# A two-helix minibinder on a polysaccharide biosynthesis protein

The binder covers a largely helical face of a polysaccharide biosynthesis protein from Ornithinimicrobium. Nonpolar patches of phenylalanine, leucine and methionine lie among arginines and acidic side chains, and short loops border the site. The binder is a 79-residue minibinder with two helices and a short N-terminal loop. All structures and binding outcomes here are computational predictions, and none comes from an assay.

Target sequence: MDGVREQIEGKVVLVTGAGGSVGAELCRQIALHNPARLVMLDHDDSRLMESWLSLPAPSPARWHDLLLGDIRDLGALCQLVGPVHPDVVFHAAMLSDRGLLEHFPREGFLTNVNGTRNVLEASTLAGVGLFVHVSSSAAADNGSVLGQTLQMAEEMTARWARDGMGRYLSVRLGERPSGRRTAAAGLAEVCRQLLSVTASGFDGVVVDATADSPSPQGLFAPGFPAVP

Starting binder: GLNKEFKKEVLEKEDKFHEKTRKINKEMRKLRKNRGKISDEEFRKMLEKLIKELDKITDEFEEGLDEVFEKYEKEEDED

This is the structural model for those sequences.
Amino acid sequence: MDGVREQIEGKVVLVTGAGGSVGAELCRQIALHNPARLVMLDHDDSRLMESWLSLPAPSPARWHDLLLGDIRDLGALCQLVGPVHPDVVFHAAMLSDRGLLEHFPREGFLTNVNGTRNVLEASTLAGVGLFVHVSSSAAADNGSVLGQTLQMAEEMTARWARDGMGRYLSVRLGERPSGRRTAAAGLAEVCRQLLSVTASGFDGVVVDATADSPSPQGLFAPGFPAVP
Amino acid sequence: GLNKEFKKEVLEKEDKFHEKTRKINKEMRKLRKNRGKISDEEFRKMLEKLIKELDKITDEFEEGLDEVFEKYEKEEDED
């Protein structure tokens, strides 16, 4: 679908969590659609550098498009993002280890919930028109810290959309197929599906990227988060 | 998983934070929309005021959140 290119070509695109496995793959795929700039943000300098070096040549991400920052710090984040003036934000930064987050629930909350709030706020102040929260199928797990913090981030993103901040949505990456495909091929496929869903015009909803016909899943009604 | 009462209290504080910052974000959009109708000095002055108000709201929220975390960290051993 040429809709992905229309969303990206000629645009300033910011990816948070650009050094993570999902963020790095998103950056590689976004780079193929000719953005005006690809701006890559992560707090881990080694992973950010590895991600940047993995981009196809010629790269739309220059040295000065690498932003070293922590999404848990709103003031610093606003200082990094404001001058970028992104048209599109892919927010992929998160803590994702289910077992570790059970041991460190405060860290899960501070990164996955507060961090998402900070990126939403910085994006809104910068005038971002398209915001994509990269969530995961783990958000369906009401019993885990990971799932609960992702659900809270999804609900927050939908709230920003309802307030007229722009086109803001969450996309849950599907679980990778366990069949004959390699882990790398599975990641590439889910990121392609994420970009395709992003191009489909959804707004203010949570979308499952693996559906044969992408549709809102768990569409939130006003008065959201039900405590189970 | 997260404690049910912890979730409820955090979401209540997040809702209040959102309502307060929503006003700031709407004023910021108005300010950007009217950029050409006011001087550079007026724009900077209004922007600085909004950012100061956001900083204050954020500090209050983070302080309130720390109190909730402290309350439920003491209760974790009872689960």

In the starting model, the binder's loop lies against target Val145 and Gln148. Its first helix runs from target Phe109 and Met152, past Arg117 and Asp163, to Leu125 and Met165. The second returns across target Leu74, Arg117 and Arg106. Each round mutates the running best and is compared with it.

## The first helix and the N-terminal loop

Round 1 introduces Phe17→Tyr, and binding to the target is predicted to improve. Both rings pack against target Arg117 in the middle of the site. Tyrosine keeps the flat face that suits an arginine and adds a hydroxyl, which may be more at ease in these polar surroundings, although no new hydrogen bond appears at this stage. The mutant becomes the running best.

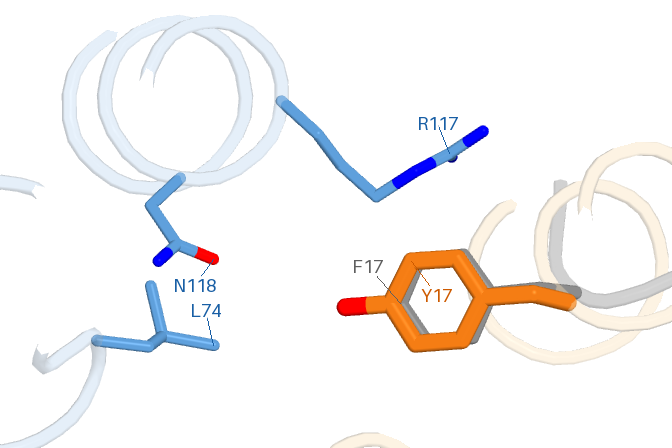
Binder Phe17→Tyr beside target Leu74, Arg117 and Asn118, with the old side chain in gray, the new one in orange and target residues in blue. Only one of the repeated predictions is pictured each time, with dashes for its possible hydrogen bonds; the discussion ignores those that don't recur across predictions.

In round 2, Leu2→Arg/Asp15→Glu/His18→Tyr is a large predicted loss for binding. Beforehand, binder Leu2 packs on target Val145 and Gln148, Asp15 pairs with target Arg159, and His18 rests on target Arg159 and Trp160 while hydrogen-bonding to Asp163. The mutant cannot be placed reliably, so its contacts are unknown. A charge at a nonpolar contact, a longer acid or a larger ring could each be responsible. All three are discarded.

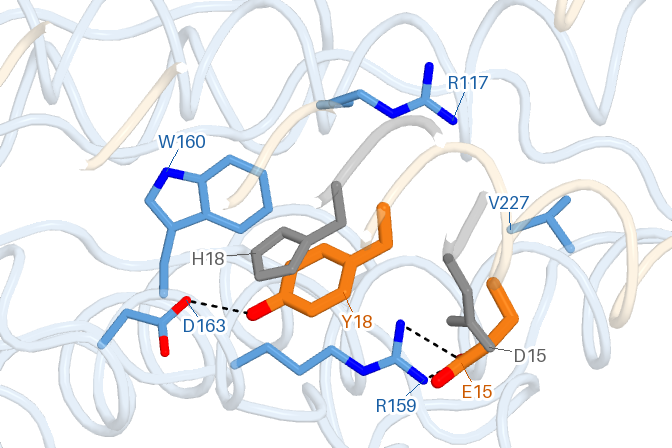
Binder His18→Tyr and Asp15→Glu with target Arg117, Arg159, Trp160, Asp163 and Val227.

Round 3 brings Arg29→Lys, and predicted affinity is maintained. Arginine packs on target Met165, whereas lysine hydrogen-bonds to the backbone of target Gly164. Elsewhere, binder Leu2 and Leu47 gain packing and Lys7 loses it. Either long, basic side chain seems to suit this target loop, and the running best keeps arginine.

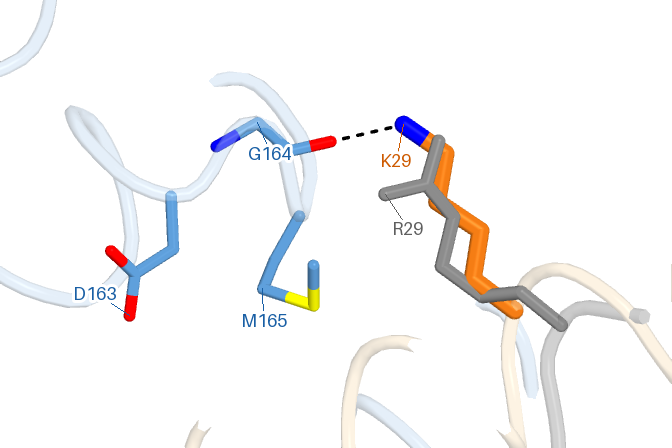
Binder Arg29→Lys beside target Asp163, Gly164 and Met165.

Binding under Glu12→Leu, in round 4, is predicted to be preserved. Neither side chain makes a lasting contact with the target, so the added nonpolar surface apparently has nothing to bury itself against. Glu12 stays.

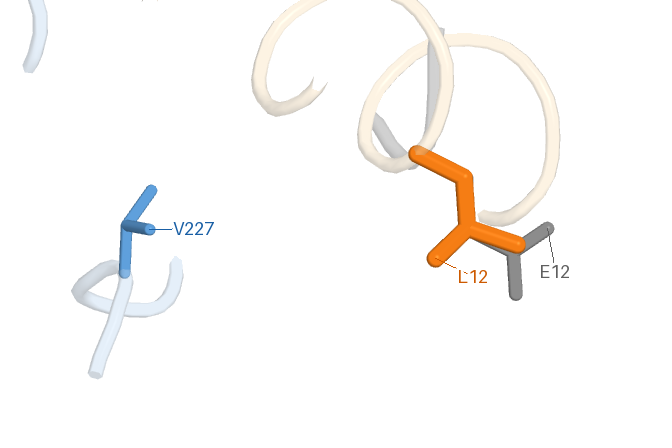
Binder Glu12→Leu with target Val227.

Asn25→Gln, in round 5, is a computed loss for binding. Asparagine hydrogen-bonds to target Glu121 and packs on Thr124 and Met165. Glutamine keeps the hydrogen bond but packs on Glu121 and Trp160 instead. Binder Glu14 and Thr21 gain contacts, while Leu54 loses its packing on target Glu121. The extra methylene probably makes the amide too long for its original niche, and Asn25 is retained.

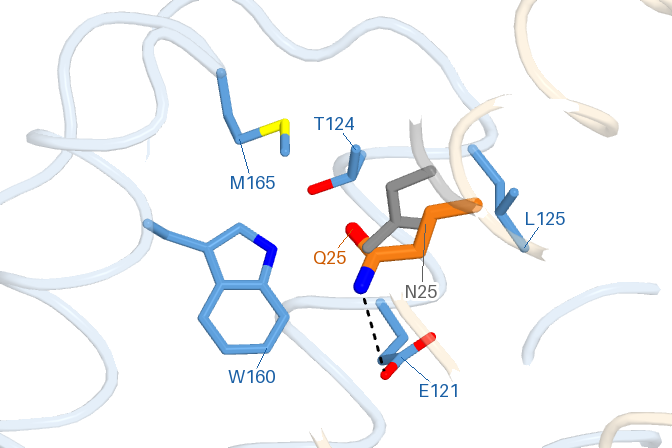
Binder Asn25→Gln among target Glu121, Thr124, Leu125, Trp160 and Met165.

Round 6 tests Leu2→Ile, and predicted affinity worsens. Leucine packs on target Val145 and Gln148, and its backbone hydrogen-bonds to Gln148. With isoleucine, the model settles on no dependable binding mode. The two residues are isomers, which suggests that shape matters here: a branch next to the backbone may hinder the loop's fit. Leu2 remains.

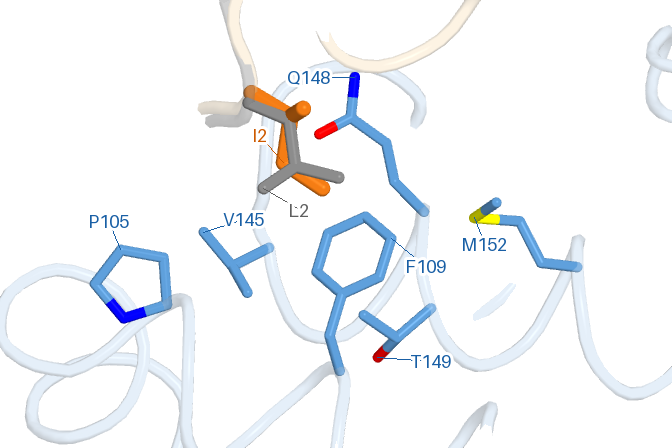
Binder Leu2→Ile near target Pro105, Phe109, Val145, Gln148, Thr149 and Met152.

## The central charges and their flanks

Binding under Tyr17→Arg/Arg22→His/Glu62→Ala, in round 7, is predicted to be impaired. Binder Arg17 still packs on target Arg117 and gains a salt bridge to Glu121, but it brings two positive charges together. His22 keeps the packing on target Asp163 and has a hydrogen bond where arginine had a salt bridge. Ala62 gives up only glancing contact with target Arg72 and Asn114. Repulsion and the lost ion pair are both plausible causes, and the round cannot separate them. The set is dropped.

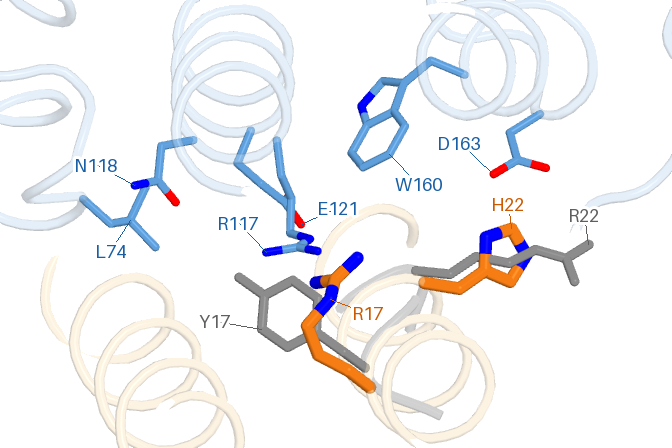
Binder Tyr17→Arg and Arg22→His with target Leu74, Arg117, Asn118, Glu121, Trp160 and Asp163.

In round 8, Leu54→Met is a loss for modelled binding. From the second helix, leucine packs on target Glu121 and Leu125. Methionine keeps Glu121 but exchanges Leu125 for Leu74. A compact, branched side chain may fill this space better than a flexible, linear one, and Leu54 is kept.

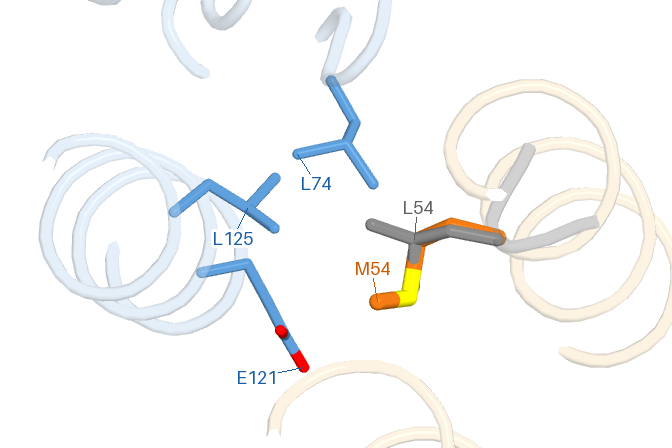
Binder Leu54→Met among target Leu74, Glu121 and Leu125.

Round 9 combines Leu2→Met/Arg32→Glu/Leu65→Phe, and predicted affinity falls. Binder Met2 preserves leucine's contacts and also reaches target Phe109, on which position 65 packs as either leucine or phenylalanine. Arg32 hydrogen-bonds to the backbone of target Leu125 and packs on Ala126, whereas Glu32 turns to target His85. An acid cannot donate a hydrogen bond to a backbone carbonyl, which may contribute, but no mutation is tested alone here. None is carried forward.

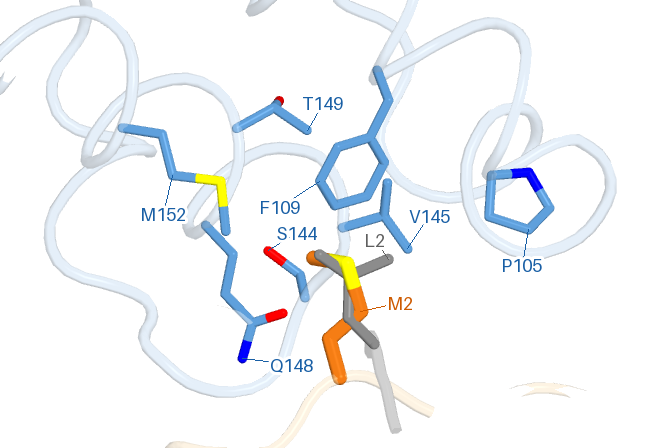
Binder Leu2→Met near target Pro105, Phe109, Ser144, Val145, Gln148, Thr149 and Met152.

## The Met152 patch

In round 10, binding under Leu11→Ala is predicted to be preserved. Leucine packs on target Met152, while alanine is too short to hold any steady contact. This particular contact therefore seems to contribute little. The running best keeps Leu11.

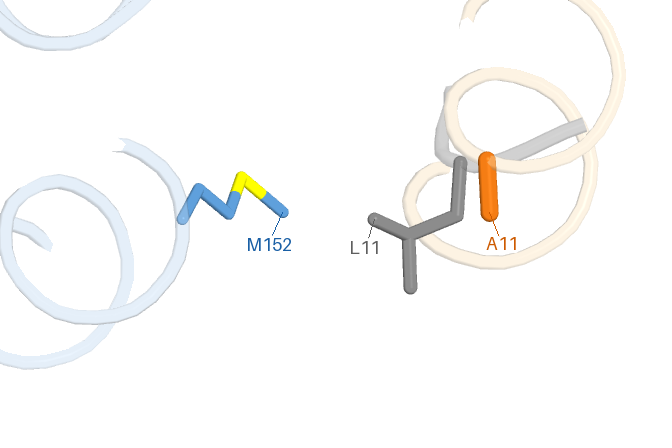
Binder Leu11→Ala beside target Met152.

Lys7→Ile, in round 11, is a predicted gain for binding. One helical turn from binder Leu11, both side chains pack on target Met152. Lysine offers a flexible chain ending in a charge, while isoleucine is stiffer and wholly nonpolar, probably a better match for methionine. Ile7 joins the running best.

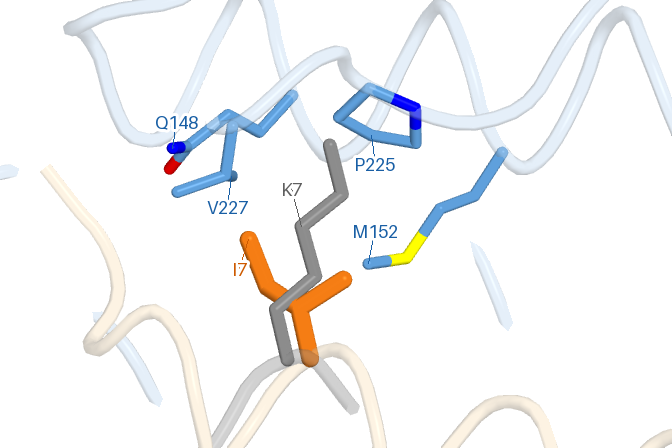
Binder Lys7→Ile with target Gln148, Met152, Pro225 and Val227.

## The Leu125 edge and the second helix

Round 12 introduces Arg32→His, and predicted affinity improves. Arginine hydrogen-bonds to the backbone of target Thr124 and Leu125 and packs on Ala126 and Gly127. Histidine gives up the Thr124 bond, keeps the rest and adds packing on Leu125. Nearby, binder Met28, Arg29 and Leu47 gain contacts, although His18 loses target Trp160. A compact ring that can still donate a hydrogen bond may let this end of the binder sit more snugly. His32 is carried forward.

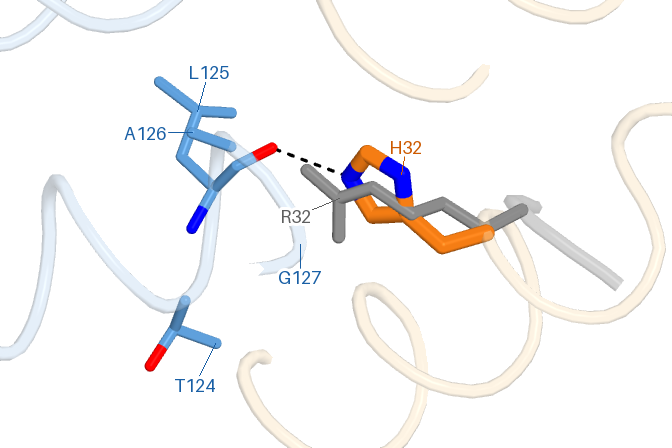
Binder Arg32→His against target Thr124, Leu125, Ala126 and Gly127.

Binding under Glu62→Asp, in round 13, is expected to be preserved. Glutamate has no stable partner in this model, and aspartate only grazes target Asn114. Binder Arg29 and Leu47 lose their newly gained packing without evident cost. The length of this acid seems to matter little, and Glu62 stays.

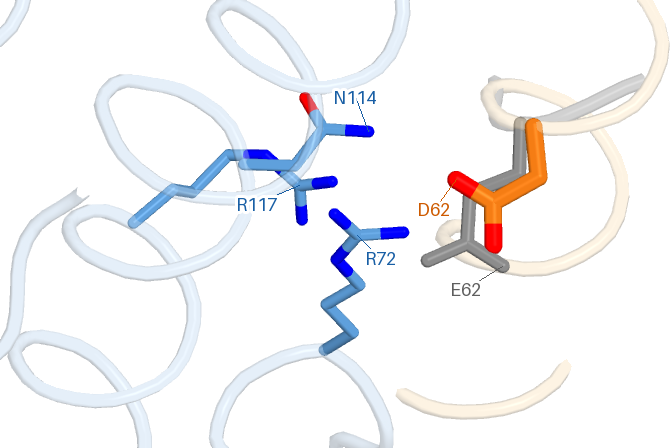
Binder Glu62→Asp near target Arg72, Asn114 and Arg117.

In round 14, Ile51→Ala is a computed gain for binding. Both residues pack on target Leu125, so the contacts do not explain the difference. Alanine favors helices and takes up less room, and either property might help. Ala51 enters the running best.

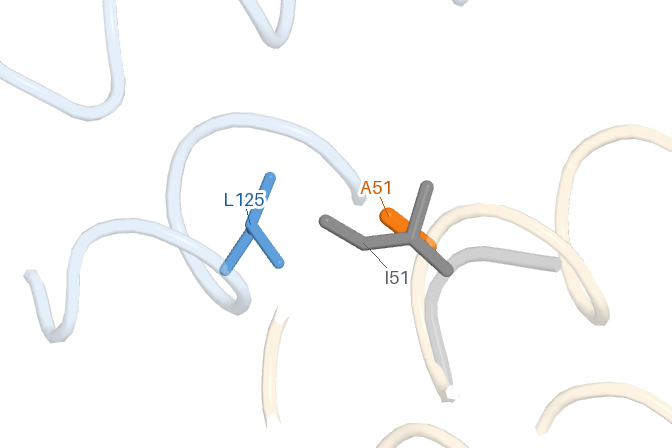
Binder Ile51→Ala beside target Leu125.

Round 15 tests Phe61→Asn, and predicted affinity is maintained. The ring packs on target Arg117, which asparagine scarcely reaches. That packing appears dispensable, perhaps because binder Tyr17 also covers the arginine. Phe61 is nevertheless retained, as the mutation offers no clear benefit.

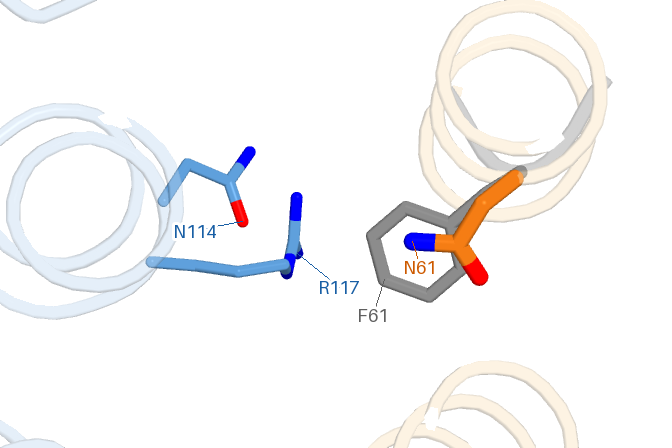
Binder Phe61→Asn near target Asn114 and Arg117.

Under Lys33→Arg, in round 16, binding is predicted to be preserved. Although this position follows binder His32 directly, neither side chain engages the target steadily, and the charge stays the same. Lys33 remains.

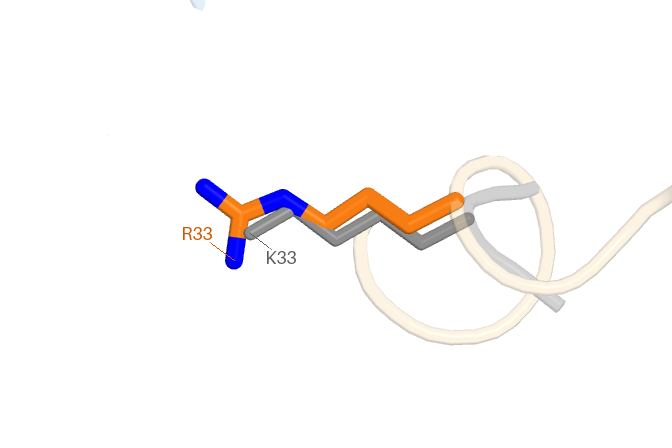
Binder Lys33→Arg, with no target residue close enough to be drawn.

## Around Arg117, Leu125 and Arg106

In round 17, Glu14→Leu/Leu47→Lys/Phe69→Leu is a predicted gain for binding. Binder Glu14 forms a salt bridge with target Arg117 and packs on Met156, whereas leucine only brushes these two, Val113 and Arg159. Lys47 replaces packing on target Leu125 with a hydrogen bond to its backbone. Leu69 keeps target Arg106 and trades Phe109 for Leu110.

Elsewhere, binder Tyr17 gains a hydrogen bond to target Arg117 and packing on Glu121, and Leu11 packs on target Met152. Binder Ala51 loses target Leu125, and Asp66 loses its salt bridge to target Arg106. The new hydrogen bonds may outweigh the lost ion pairs, but no single mutation can take the credit. All three are kept.

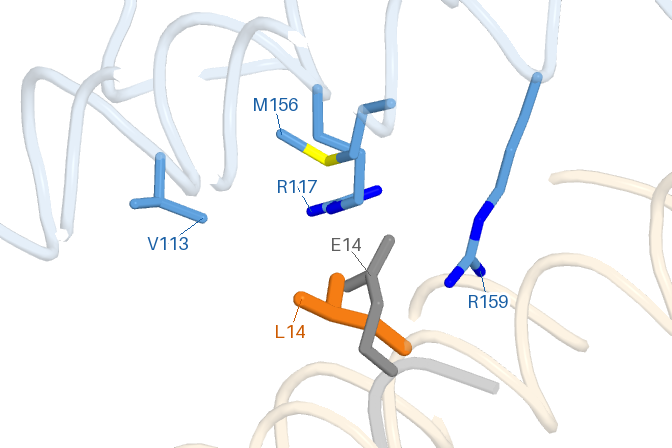
Binder Glu14→Leu among target Val113, Arg117, Met156 and Arg159.

## The whole interface

The best design overall is that of round 17, carrying Lys7→Ile/Glu14→Leu/Phe17→Tyr/Arg32→His/Leu47→Lys/Ile51→Ala/Phe69→Leu. It is predicted to bind far better than the starting design, and its interface is modelled with confidence.

Final binder: GLNKEFIKEVLEKLDKYHEKTRKINKEMRKLHKNRGKISDEEFRKMKEKLAKELDKITDEFEEGLDEVLEKYEKEEDED

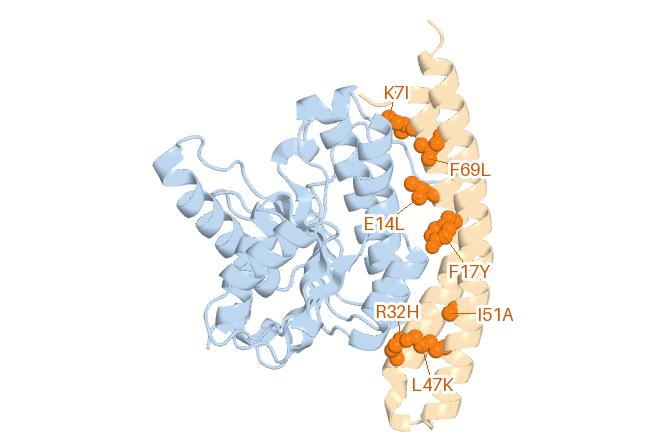
The final complex, with the target in pale blue, the binder in pale orange and the side chains that differ from the start as orange spheres.

At the N-terminal end, the predictions favor well-shaped nonpolar side chains: leucine at binder position 2 against target Val145 and Gln148, and isoleucine at 7 against target Met152. Binder Phe6, Val10 and Leu65 cover target Phe109 in the final model.

In the center, they favor tyrosine at 17 over target Arg117 and Glu121, the short amide of Asn25 for Glu121, and leucine at 54 against Glu121 and Leu125. Binder Asp15, His18 and Arg22 complement target Arg159 and Asp163, though none is tested alone. At the Leu125 edge, the favored arrangement is a small residue at 51 and hydrogen-bond donors facing the target backbone, namely His32 and, less certainly, Lys47.

Binder positions 11, 12, 29, 33, 61 and 62 tolerate the substitutions tried. The predictions argue against isoleucine at 2, glutamine at 25 and methionine at 54, conservative as these changes look. Arginine at 2 or 17 and an acid at 32 also call for caution, although each appears only alongside other mutations.